# Fitting a helical minibinder to a Flavobacterium nucleotidyltransferase domain

A surface that mixes hydrocarbon with charged and polar groups sets a binder two tasks: covering the nonpolar atoms, and compensating any polar group that it strips of water. This site, on a nucleotidyltransferase domain-containing protein from Flavobacterium sp., poses both, with aliphatic and aromatic residues lying among lysines, threonines and loop backbone.

Target sequence: MYTIKKLHTHIQNFLSELEVNNFVISRVVLFGSYAKGGVHENSDIDLAIWLKNYTDQQQDFLSKISAKFYPINAKFYDANETEEEDPFVGIIEQTGKELPIENIKKTTLWT

Starting minibinder, 88 residues: MSEAERMLAEAEAVEAAGPSNLMLYVLYFYILALSYYMEHRERRGAGRPKTPEEREIEALFRRLEAEEDPREQMRLLVEIIRVAVRAQ

Structure prediction before any mutation:
Amino acid sequence: MYTIKKLHTHIQNFLSELEVNNFVISRVVLFGSYAKGGVHENSDIDLAIWLKNYTDQQQDFLSKISAKFYPINAKFYDANETEEEDPFVGIIEQTGKELPIENIKKTTLWT
Amino acid sequence: MSEAERMLAEAEAVEAAGPSNLMLYVLYFYILALSYYMEHRERRGAGRPKTPEEREIEALFRRLEAEEDPREQMRLLVEIIRVAVRAQ
Repeated sequence: MYTIKKLHTHIQNFLSELEVNNFVISRVVLFGSYAKGGVHENSDIDLAIWLKNYTDQQQDFLSKISAKFYPINAKFYDANETEEEDPFVGIIEQTGKELPIENIKKTTLWT
Repeated sequence: MSEAERMLAEAEAVEAAGPSNLMLYVLYFYILALSYYMEHRERRGAGRPKTPEEREIEALFRRLEAEEDPREQMRLLVEIIRVAVRAQ
């Protein structure tokens, strides 16, 4: 089971991996379609991620990257698209919490 | 209204409401509060002794990071942000 500190570090590592693979992150929204309770050990971290250099041809590659970062469940969107085709985007924007990208990347360890 | 005061108002509202997706808010406010505190520490400079408020905030973060109950995690987050507001 992940502690809150480990979850935060896990998100940082995931976003860093995207950048190492030359994706340019525009926006990250944390959302949850289900309540996380103490009864479920396999809780998902739902992230919606807008990429400036998104293409449909990268879907399989992005899925392979995301698979390395269980329990993150990522959705990827084109930051340049003015009309999103995914109908769930409205719900994500209404119910999600946008994460500060600059601050996510900062070191969170203290001693 | 300052950034810390806005964060406090939002965190207090979430704590009072007790939403079913509380873990989402715990993670969100953890990221916000930690980022705010680390930025504050950076601005003050690494060589300066910690203030009593800084020591209090760090002790609360350690308690939060050891806590497993989302309701207690949220309470600790609200307390952290209150100290930050008091210290600004």

All structures here are computed, and each verdict on binding is a prediction from the modelled interface, not a measurement. Every variant carries substitutions in the binder and is compared with the reference, the best design up to that point.

## 1. Y30H and L32Q

Together, Y30H and L32Q in the binder's second helix are predicted to leave binding about the same. Tyr30 lies against target Ile4, Lys5 and His8. The smaller histidine gives up Lys5 but forms a hydrogen bond to His8. Gln32 keeps leucine's contact with target Pro100 and hydrogen-bonds to target Asn103, while binder Glu39 gains a salt bridge to target Lys106. These polar bonds may only repay the cost of displacing water. The starting design remains the reference.

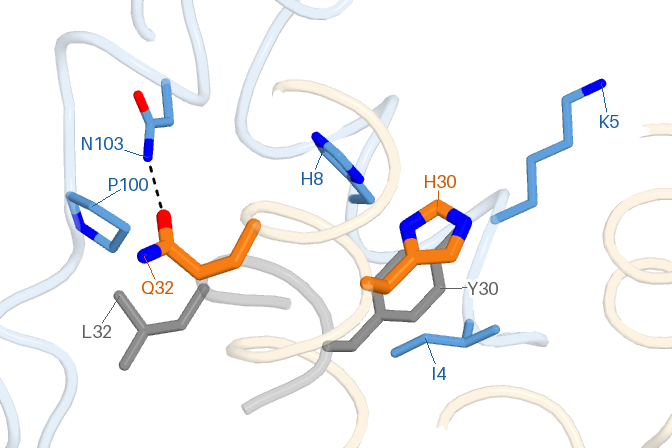
Y30H and L32Q beside target Ile4, Lys5, His8, Pro100 and Asn103, with old side chains gray, new ones orange and target residues blue. The close-ups each come from a single predicted structure, whose polar contacts are dashed; a bond that most other predictions lack is treated as absent in the text.

## 2. S20I and S35H

The calculation is indifferent to S20I, in a loop, paired with S35H, in the second helix. Residue 20 only grazes target Lys36 in either form. Ser35 rests against target Asn103, whereas His35 hydrogen-bonds to it and also reaches target Lys106. Elsewhere, binder Glu65 gains a hydrogen bond to target Trp110, but binder Leu27 loses target Ile11. Gains and losses may cancel, and neither substitution is kept.

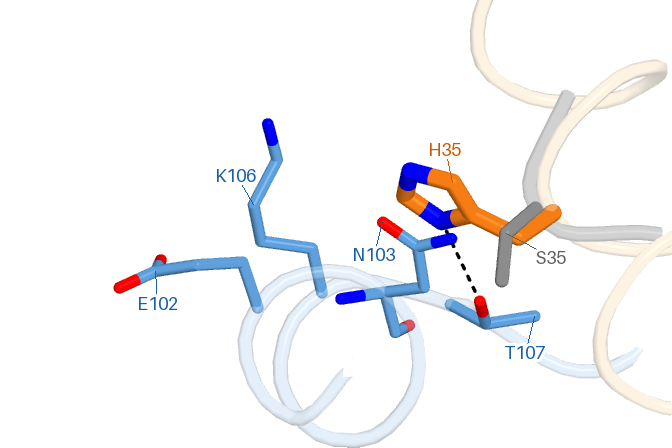
S35H with target Glu102, Asn103, Lys106 and Thr107.

## 3. L24F and I31Y

With L24F and I31Y, both in the second helix, the modelled interaction is about as strong as before. Phe24 retains target Leu30 and Phe31 while trading Gly32 for Lys97. Tyr31 keeps isoleucine's contacts with target His8, Leu99 and Pro100, adds Ile11 and Ile104, and hydrogen-bonds to His8. The binder shifts, however, making some new contacts while its Leu27, Tyr30 and Leu32 part from target Ile4, Lys5 and Pro100, respectively. The larger rings seem to redistribute packing without improving it, and the reference stands.

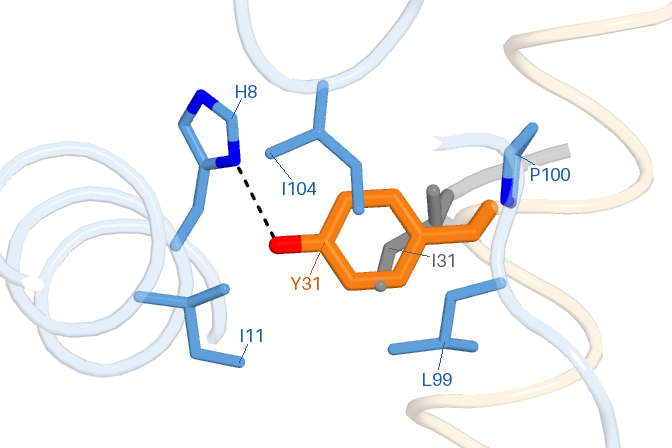
I31Y among target His8, Ile11, Leu99, Pro100 and Ile104.

## 4. L24Q and Y30K

L24Q with Y30K is predicted to impair binding severely. In the reference, Leu24 covers target Leu30, Phe31 and Gly32, and Tyr30 covers target Ile4, Lys5 and His8. The variant cannot be placed reliably on the target, so its contacts are unknown. An amide and a flexible cation are plausibly poor replacements for this largely nonpolar packing, though their effects cannot be separated. Both are discarded.

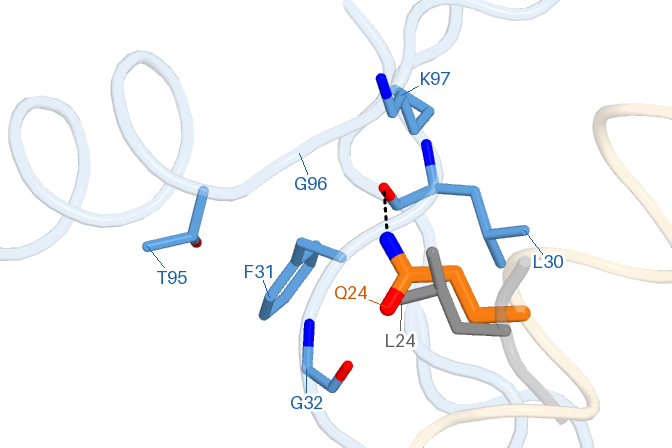
L24Q with target Leu30, Phe31, Gly32 and Lys97.

## 5. I31S

The modelled interface improves with I31S alone. Isoleucine presses against target His8, Leu99 and Pro100, whereas serine only brushes His8, Pro100, Asn103 and Ile104. Packing changes nearby: binder Asn21 gains target Ala35, binder Leu24 exchanges target Phe31 for Tyr34 and Ala35, and binder Leu27 loses target Ile11 and Leu30. Since serine itself touches so little, a reasonable inference is that removing a branched side chain lets the helix settle more favorably. This variant becomes the reference.

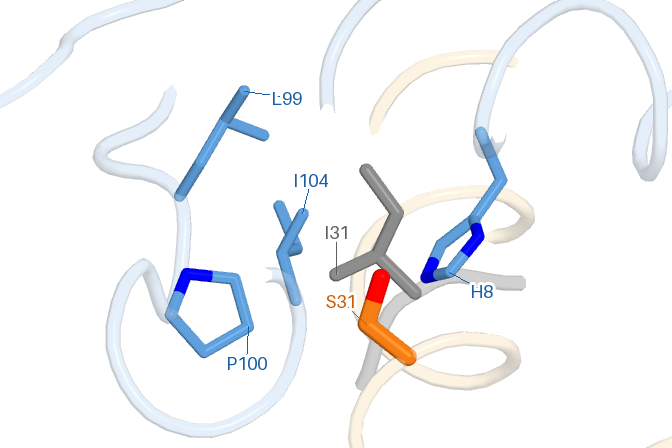
I31S with target His8, Leu99, Pro100 and Ile104.

## 6. L24V and M38Q

L24V and M38Q, near opposite ends of the second helix, are favored by the calculation. The shorter Val24 keeps target Leu30, Ala35 and Lys97 but lets go of Tyr34 and Gly96. Met38 leans on target Trp110. Gln38 instead lies along target Thr107 and Thr108, hydrogen-bonding to both the backbone and the side chain of Thr108. An amide suits such a polar loop and may explain the gain, although it is not tested alone. Both substitutions are carried forward.

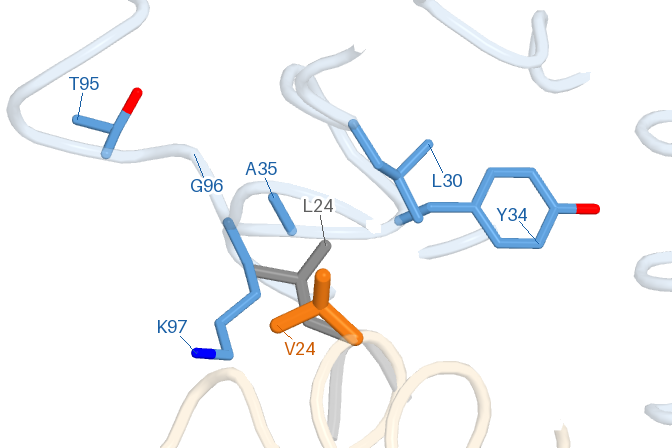
L24V with target Leu30, Tyr34, Ala35, Gly96 and Lys97.

## 7. D69N and V78A

D69N, in a loop, and V78A, in the fourth helix, are predicted to be harmless but no help. One removes a charge and the other trims a nonpolar side chain, at positions with no lasting target contact before or after. Binder Asn21 picks up target Gly37 and a hydrogen bond to the backbone of target Tyr34, without evident benefit. The reference is unchanged.

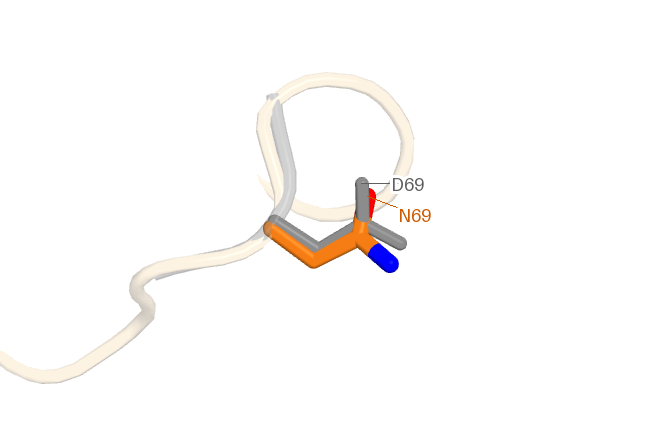
D69N, with no target residue near enough to draw.

## 8. E67S

Predicted binding hardly moves with E67S. Neither glutamate nor serine at this loop position engages the target steadily, so removing the charge appears to cost the interface nothing. The substitution is not retained.

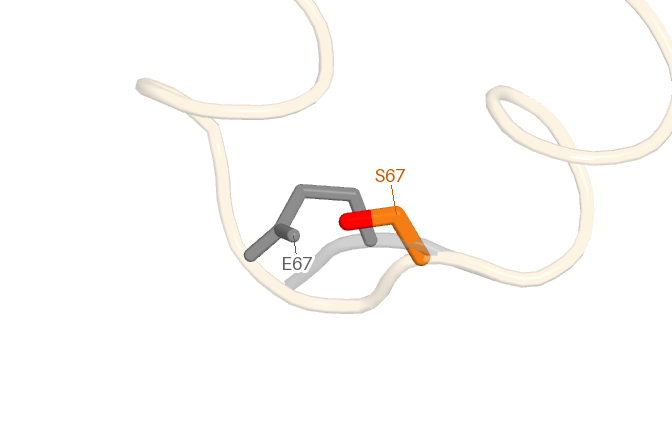
E67S, with no target residue within drawing range.

## 9. S20T

S20T leaves the modelled interface about as good as it was. Serine skims target Lys36 and Gly37, and threonine skims only Lys36. The hydroxyl is preserved, and the added methyl group apparently finds little to cover. The binder keeps Ser20.

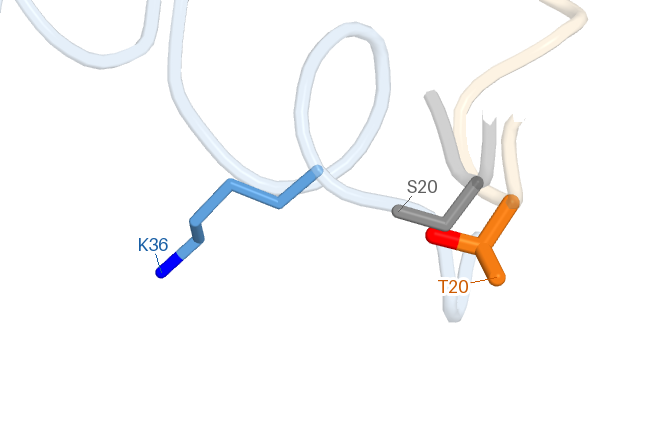
S20T beside target Lys36.

## 10. S31G

With S31G, the modelled interaction gets much weaker. In the current reference Ser31 sits against target Pro100, while glycine makes only glancing contact with target His8 and Asn103. So small a packing loss hardly explains so large an effect. Glycine also makes the backbone more flexible and may loosen the middle of the binding helix. The benefit of shrinking this side chain seems to have a limit, and Ser31 stays.

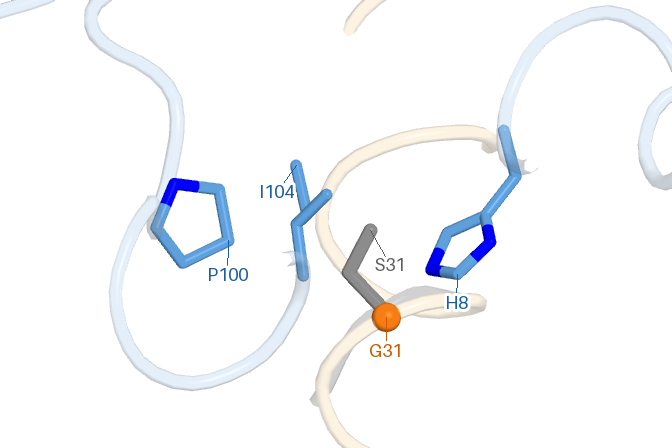
S31G with target His8, Pro100 and Ile104.

## 11. Y25M and Q38N

The second-helix pair Y25M and Q38N is disfavored by the calculation. Met25 touches target Lys97, as tyrosine does. Asn38, a methylene shorter than glutamine, hydrogen-bonds to the backbone of target Thr107 but loses the bonds to Thr108 and the packing against both threonines. New contacts elsewhere, including a salt bridge from binder Glu65 to target Lys5, do not make up the difference. Reduced reach is a likely cause, although loss of the aromatic ring may contribute. Neither change is kept.

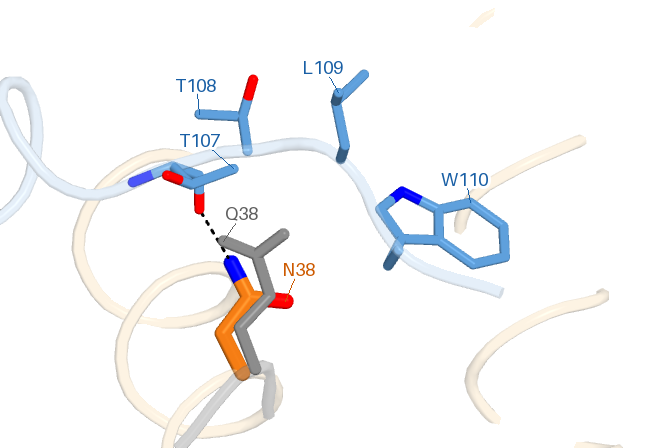
Q38N with target Thr107, Thr108, Leu109 and Trp110.

## 12. Y28M and E65Y

When Y28M in the second helix is combined with E65Y in the third, the modelled interface deteriorates. Residue 28 still meets target Lys97 and Pro100, and residue 65 still meets target Lys5, so the contacts do not explain the result. Losing a flat ring against proline, or a negative charge near lysine, could each matter. The reference retains Tyr28 and Glu65.

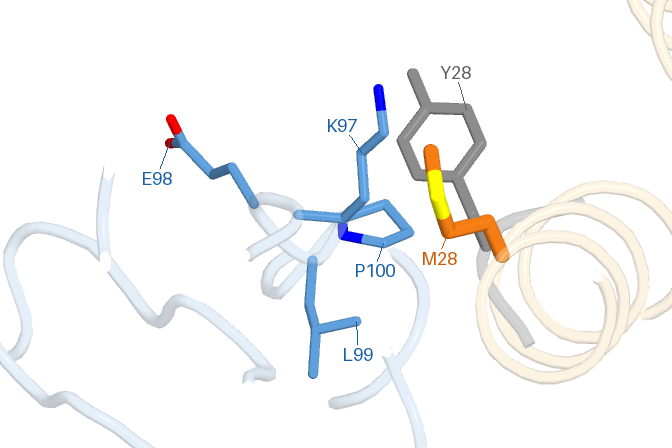
Y28M along target Lys97, Glu98, Leu99 and Pro100.

## 13. V24F and H40Y

V24F and H40Y, both in the second helix, are predicted to improve binding. Phe24 keeps target Leu30 and Lys97 and exchanges Ala35 for Leu99, so its ring spans nonpolar side chains from a strand and a loop. Residue 40 has no persistent target contact in either form.

Elsewhere, binder Ser20 gains a hydrogen bond to the backbone of target Lys36, and binder Glu65 forms a salt bridge with target Lys5. Binder Tyr25 and Tyr28 release target Lys97, and binder Gln38 releases target Thr107. Phe24 is the likelier contributor, but it is not isolated, and it brings no net gain alongside Tyr31 in variant 3. Its value may depend on its neighbors. Both substitutions enter the reference.

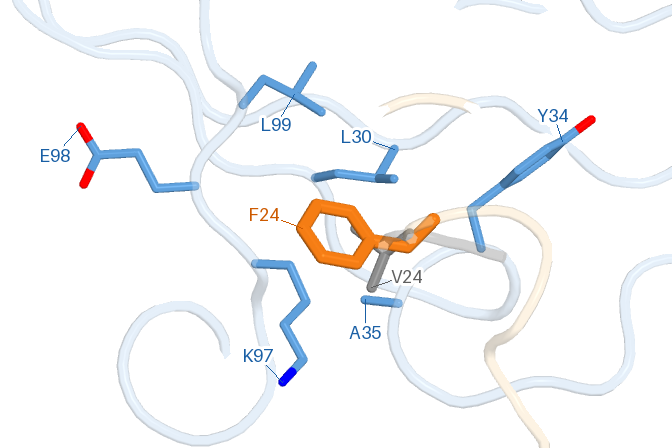
V24F with target Leu30, Tyr34, Ala35, Lys97 and Leu99.

## 14. A84M

A84M, in the fourth helix, is neutral in the calculation. Even the longer methionine finds no steady partner on the target. Binder Leu34 loses target Thr107, and binder Gln38 loses a hydrogen bond to the backbone of target Lys106, apparently at little cost. Ala84 is retained.

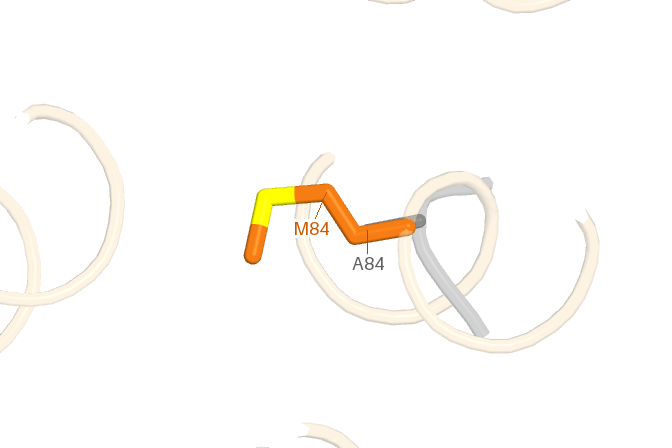
A84M, with no target residue close enough to show.

## 15. E67S

Applied to the present reference, E67S again makes little difference to predicted binding. Glutamate grazes target Thr3, and serine grazes Thr3 and Ile4. Farther away, binder Gln38 switches its backbone partners from target Lys106 and Thr108 to Thr107, and joins binder Arg41 against target Leu109. This suggests that glutamine has more than one comparable way to meet that loop. The reference stays as it is.

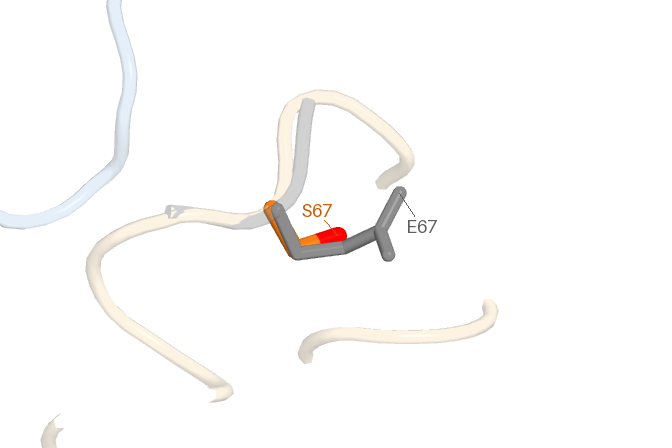
E67S near target Thr3 and Ile4.

## 16. E15M and R82K

The modelled interaction is essentially unchanged by E15M in the first helix and R82K in the fourth. Neither position holds a contact with the target, before or after. Binder Ser35 and Gln38 gain packing against target Lys106 and Thr107, respectively, with no apparent advantage. The pair is set aside.

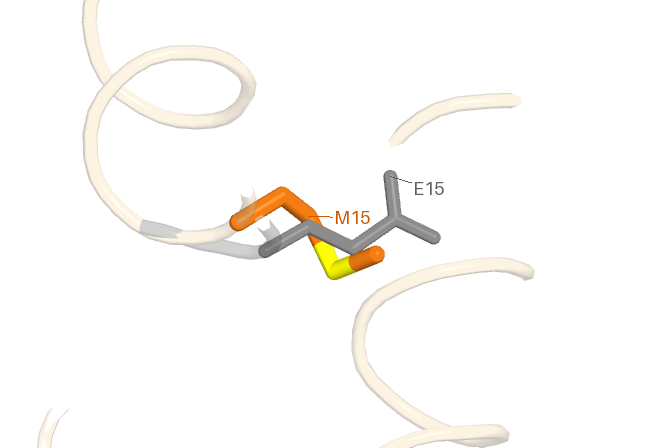
E15M, with no target residue near enough to appear.

## 17. I81M

I81M is predicted to be neither helpful nor harmful. It swaps a branched nonpolar side chain for a flexible one at a fourth-helix position that does not engage the target. Binder Leu34 moves from target Thr107 and Trp110 to Thr108, and binder Gln38 loses its bond to the backbone of target Lys106, again suggesting some play in this region. Ile81 remains.

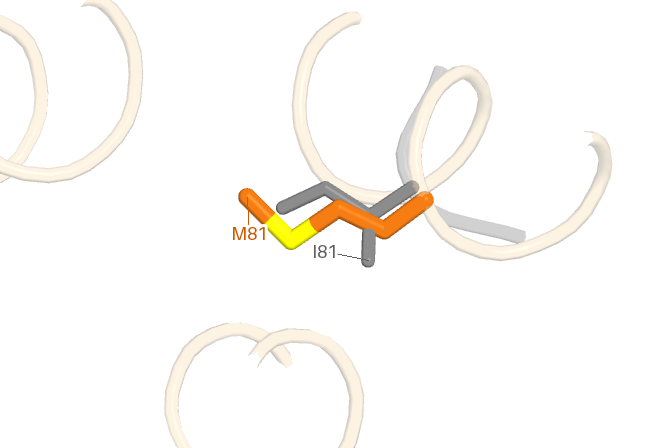
I81M, with the target too distant to be drawn.

## 18. V78A

On its own, V78A has no appreciable effect on predicted binding, in agreement with variant 7. Neither side chain makes steady contact with the target, and the separation of binder Leu32 from target Pro100 appears tolerable. The substitution is not adopted.

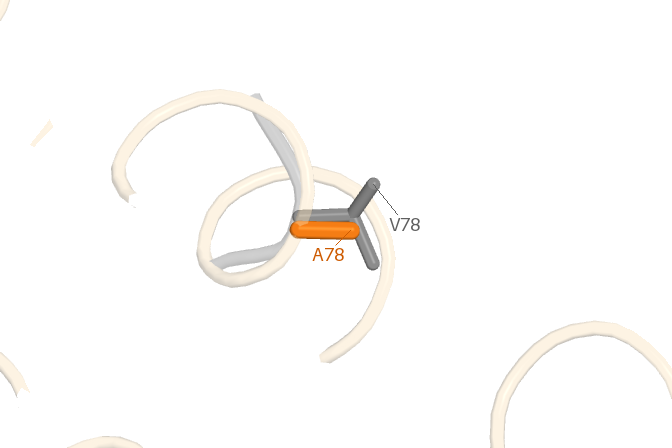
V78A, with no target residue in drawing distance.

## 19. N21T and S31T

N21T, in the loop before the second helix, is predicted to be harmful in combination with S31T. Thr21 keeps target Ala35 and Lys36 and adds Lys97, but lacks asparagine's hydrogen bond to the Ala35 backbone. Thr31 presses on target His8, Pro100, Asn103 and Ile104, which serine only brushes. Threonine branches close to the backbone, as isoleucine does, and may bring back crowding at this position. The lost hydrogen bond could equally be responsible. Neither substitution is carried forward.

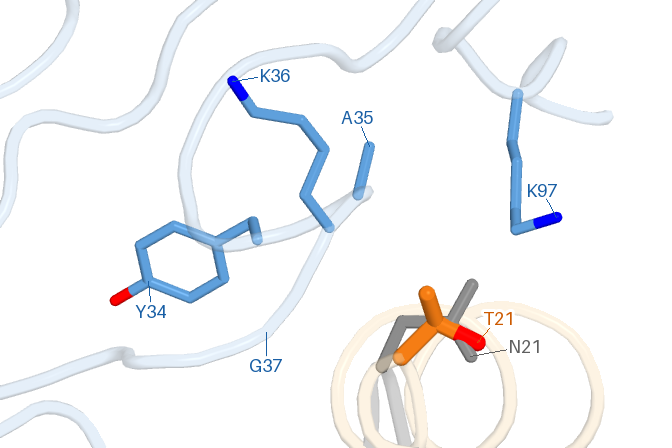
N21T with target Tyr34, Ala35, Lys36, Gly37 and Lys97.

## The resulting design and the target's preferences

The best design is variant 13, which differs from the start by L24F, I31S, M38Q and H40Y. It is predicted to bind far better than the starting design, and its interface is modelled with confidence.

Final sequence: MSEAERMLAEAEAVEAAGPSNLMFYVLYFYSLALSYYQEYRERRGAGRPKTPEEREIEALFRRLEAEEDPREQMRLLVEIIRVAVRAQ

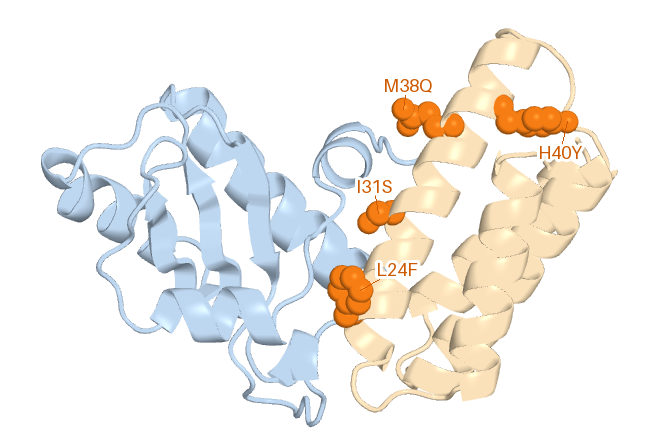
The whole final complex, with the target pale blue, the binder pale orange and the side chains that differ from the start as orange spheres.

The predictions favor an interface carried by the binder's second helix, with a largely nonpolar face. Binder Val26, Leu27 and Tyr30 cover the target helix bearing Ile4 and His8, binder Tyr28 and Leu32 meet target Pro100, and binder Leu34 and Tyr37 join Phe61 of the third helix around target Trp110. At binder position 24 they favor a hydrophobic side chain, with phenylalanine reaching target Leu30 and Leu99 in the best design. At binder position 31, where single substitutions give the clearest evidence, they favor serine over both isoleucine and glycine.

Around this face, the favored design places polar groups within reach of partners. Binder Ser20 and Asn21 bond to the backbone of target Lys36 and Ala35, and the long amide of binder Gln38 reaches target Thr108. Binder Glu39 and Glu65 pair with target Lys106 and Lys5.

The predictions argue most directly against glycine at binder position 31. With less certainty about the individual cause, they also disfavor polar or charged replacements at 24 and 30 together, a shorter amide at 38 with loss of Tyr25, the joint loss of Tyr28 and Glu65, and threonines at 21 and 31. Changes confined to positions away from the interface bring no predicted gain, and an added contact or hydrogen bond does not by itself make the modelled interaction stronger.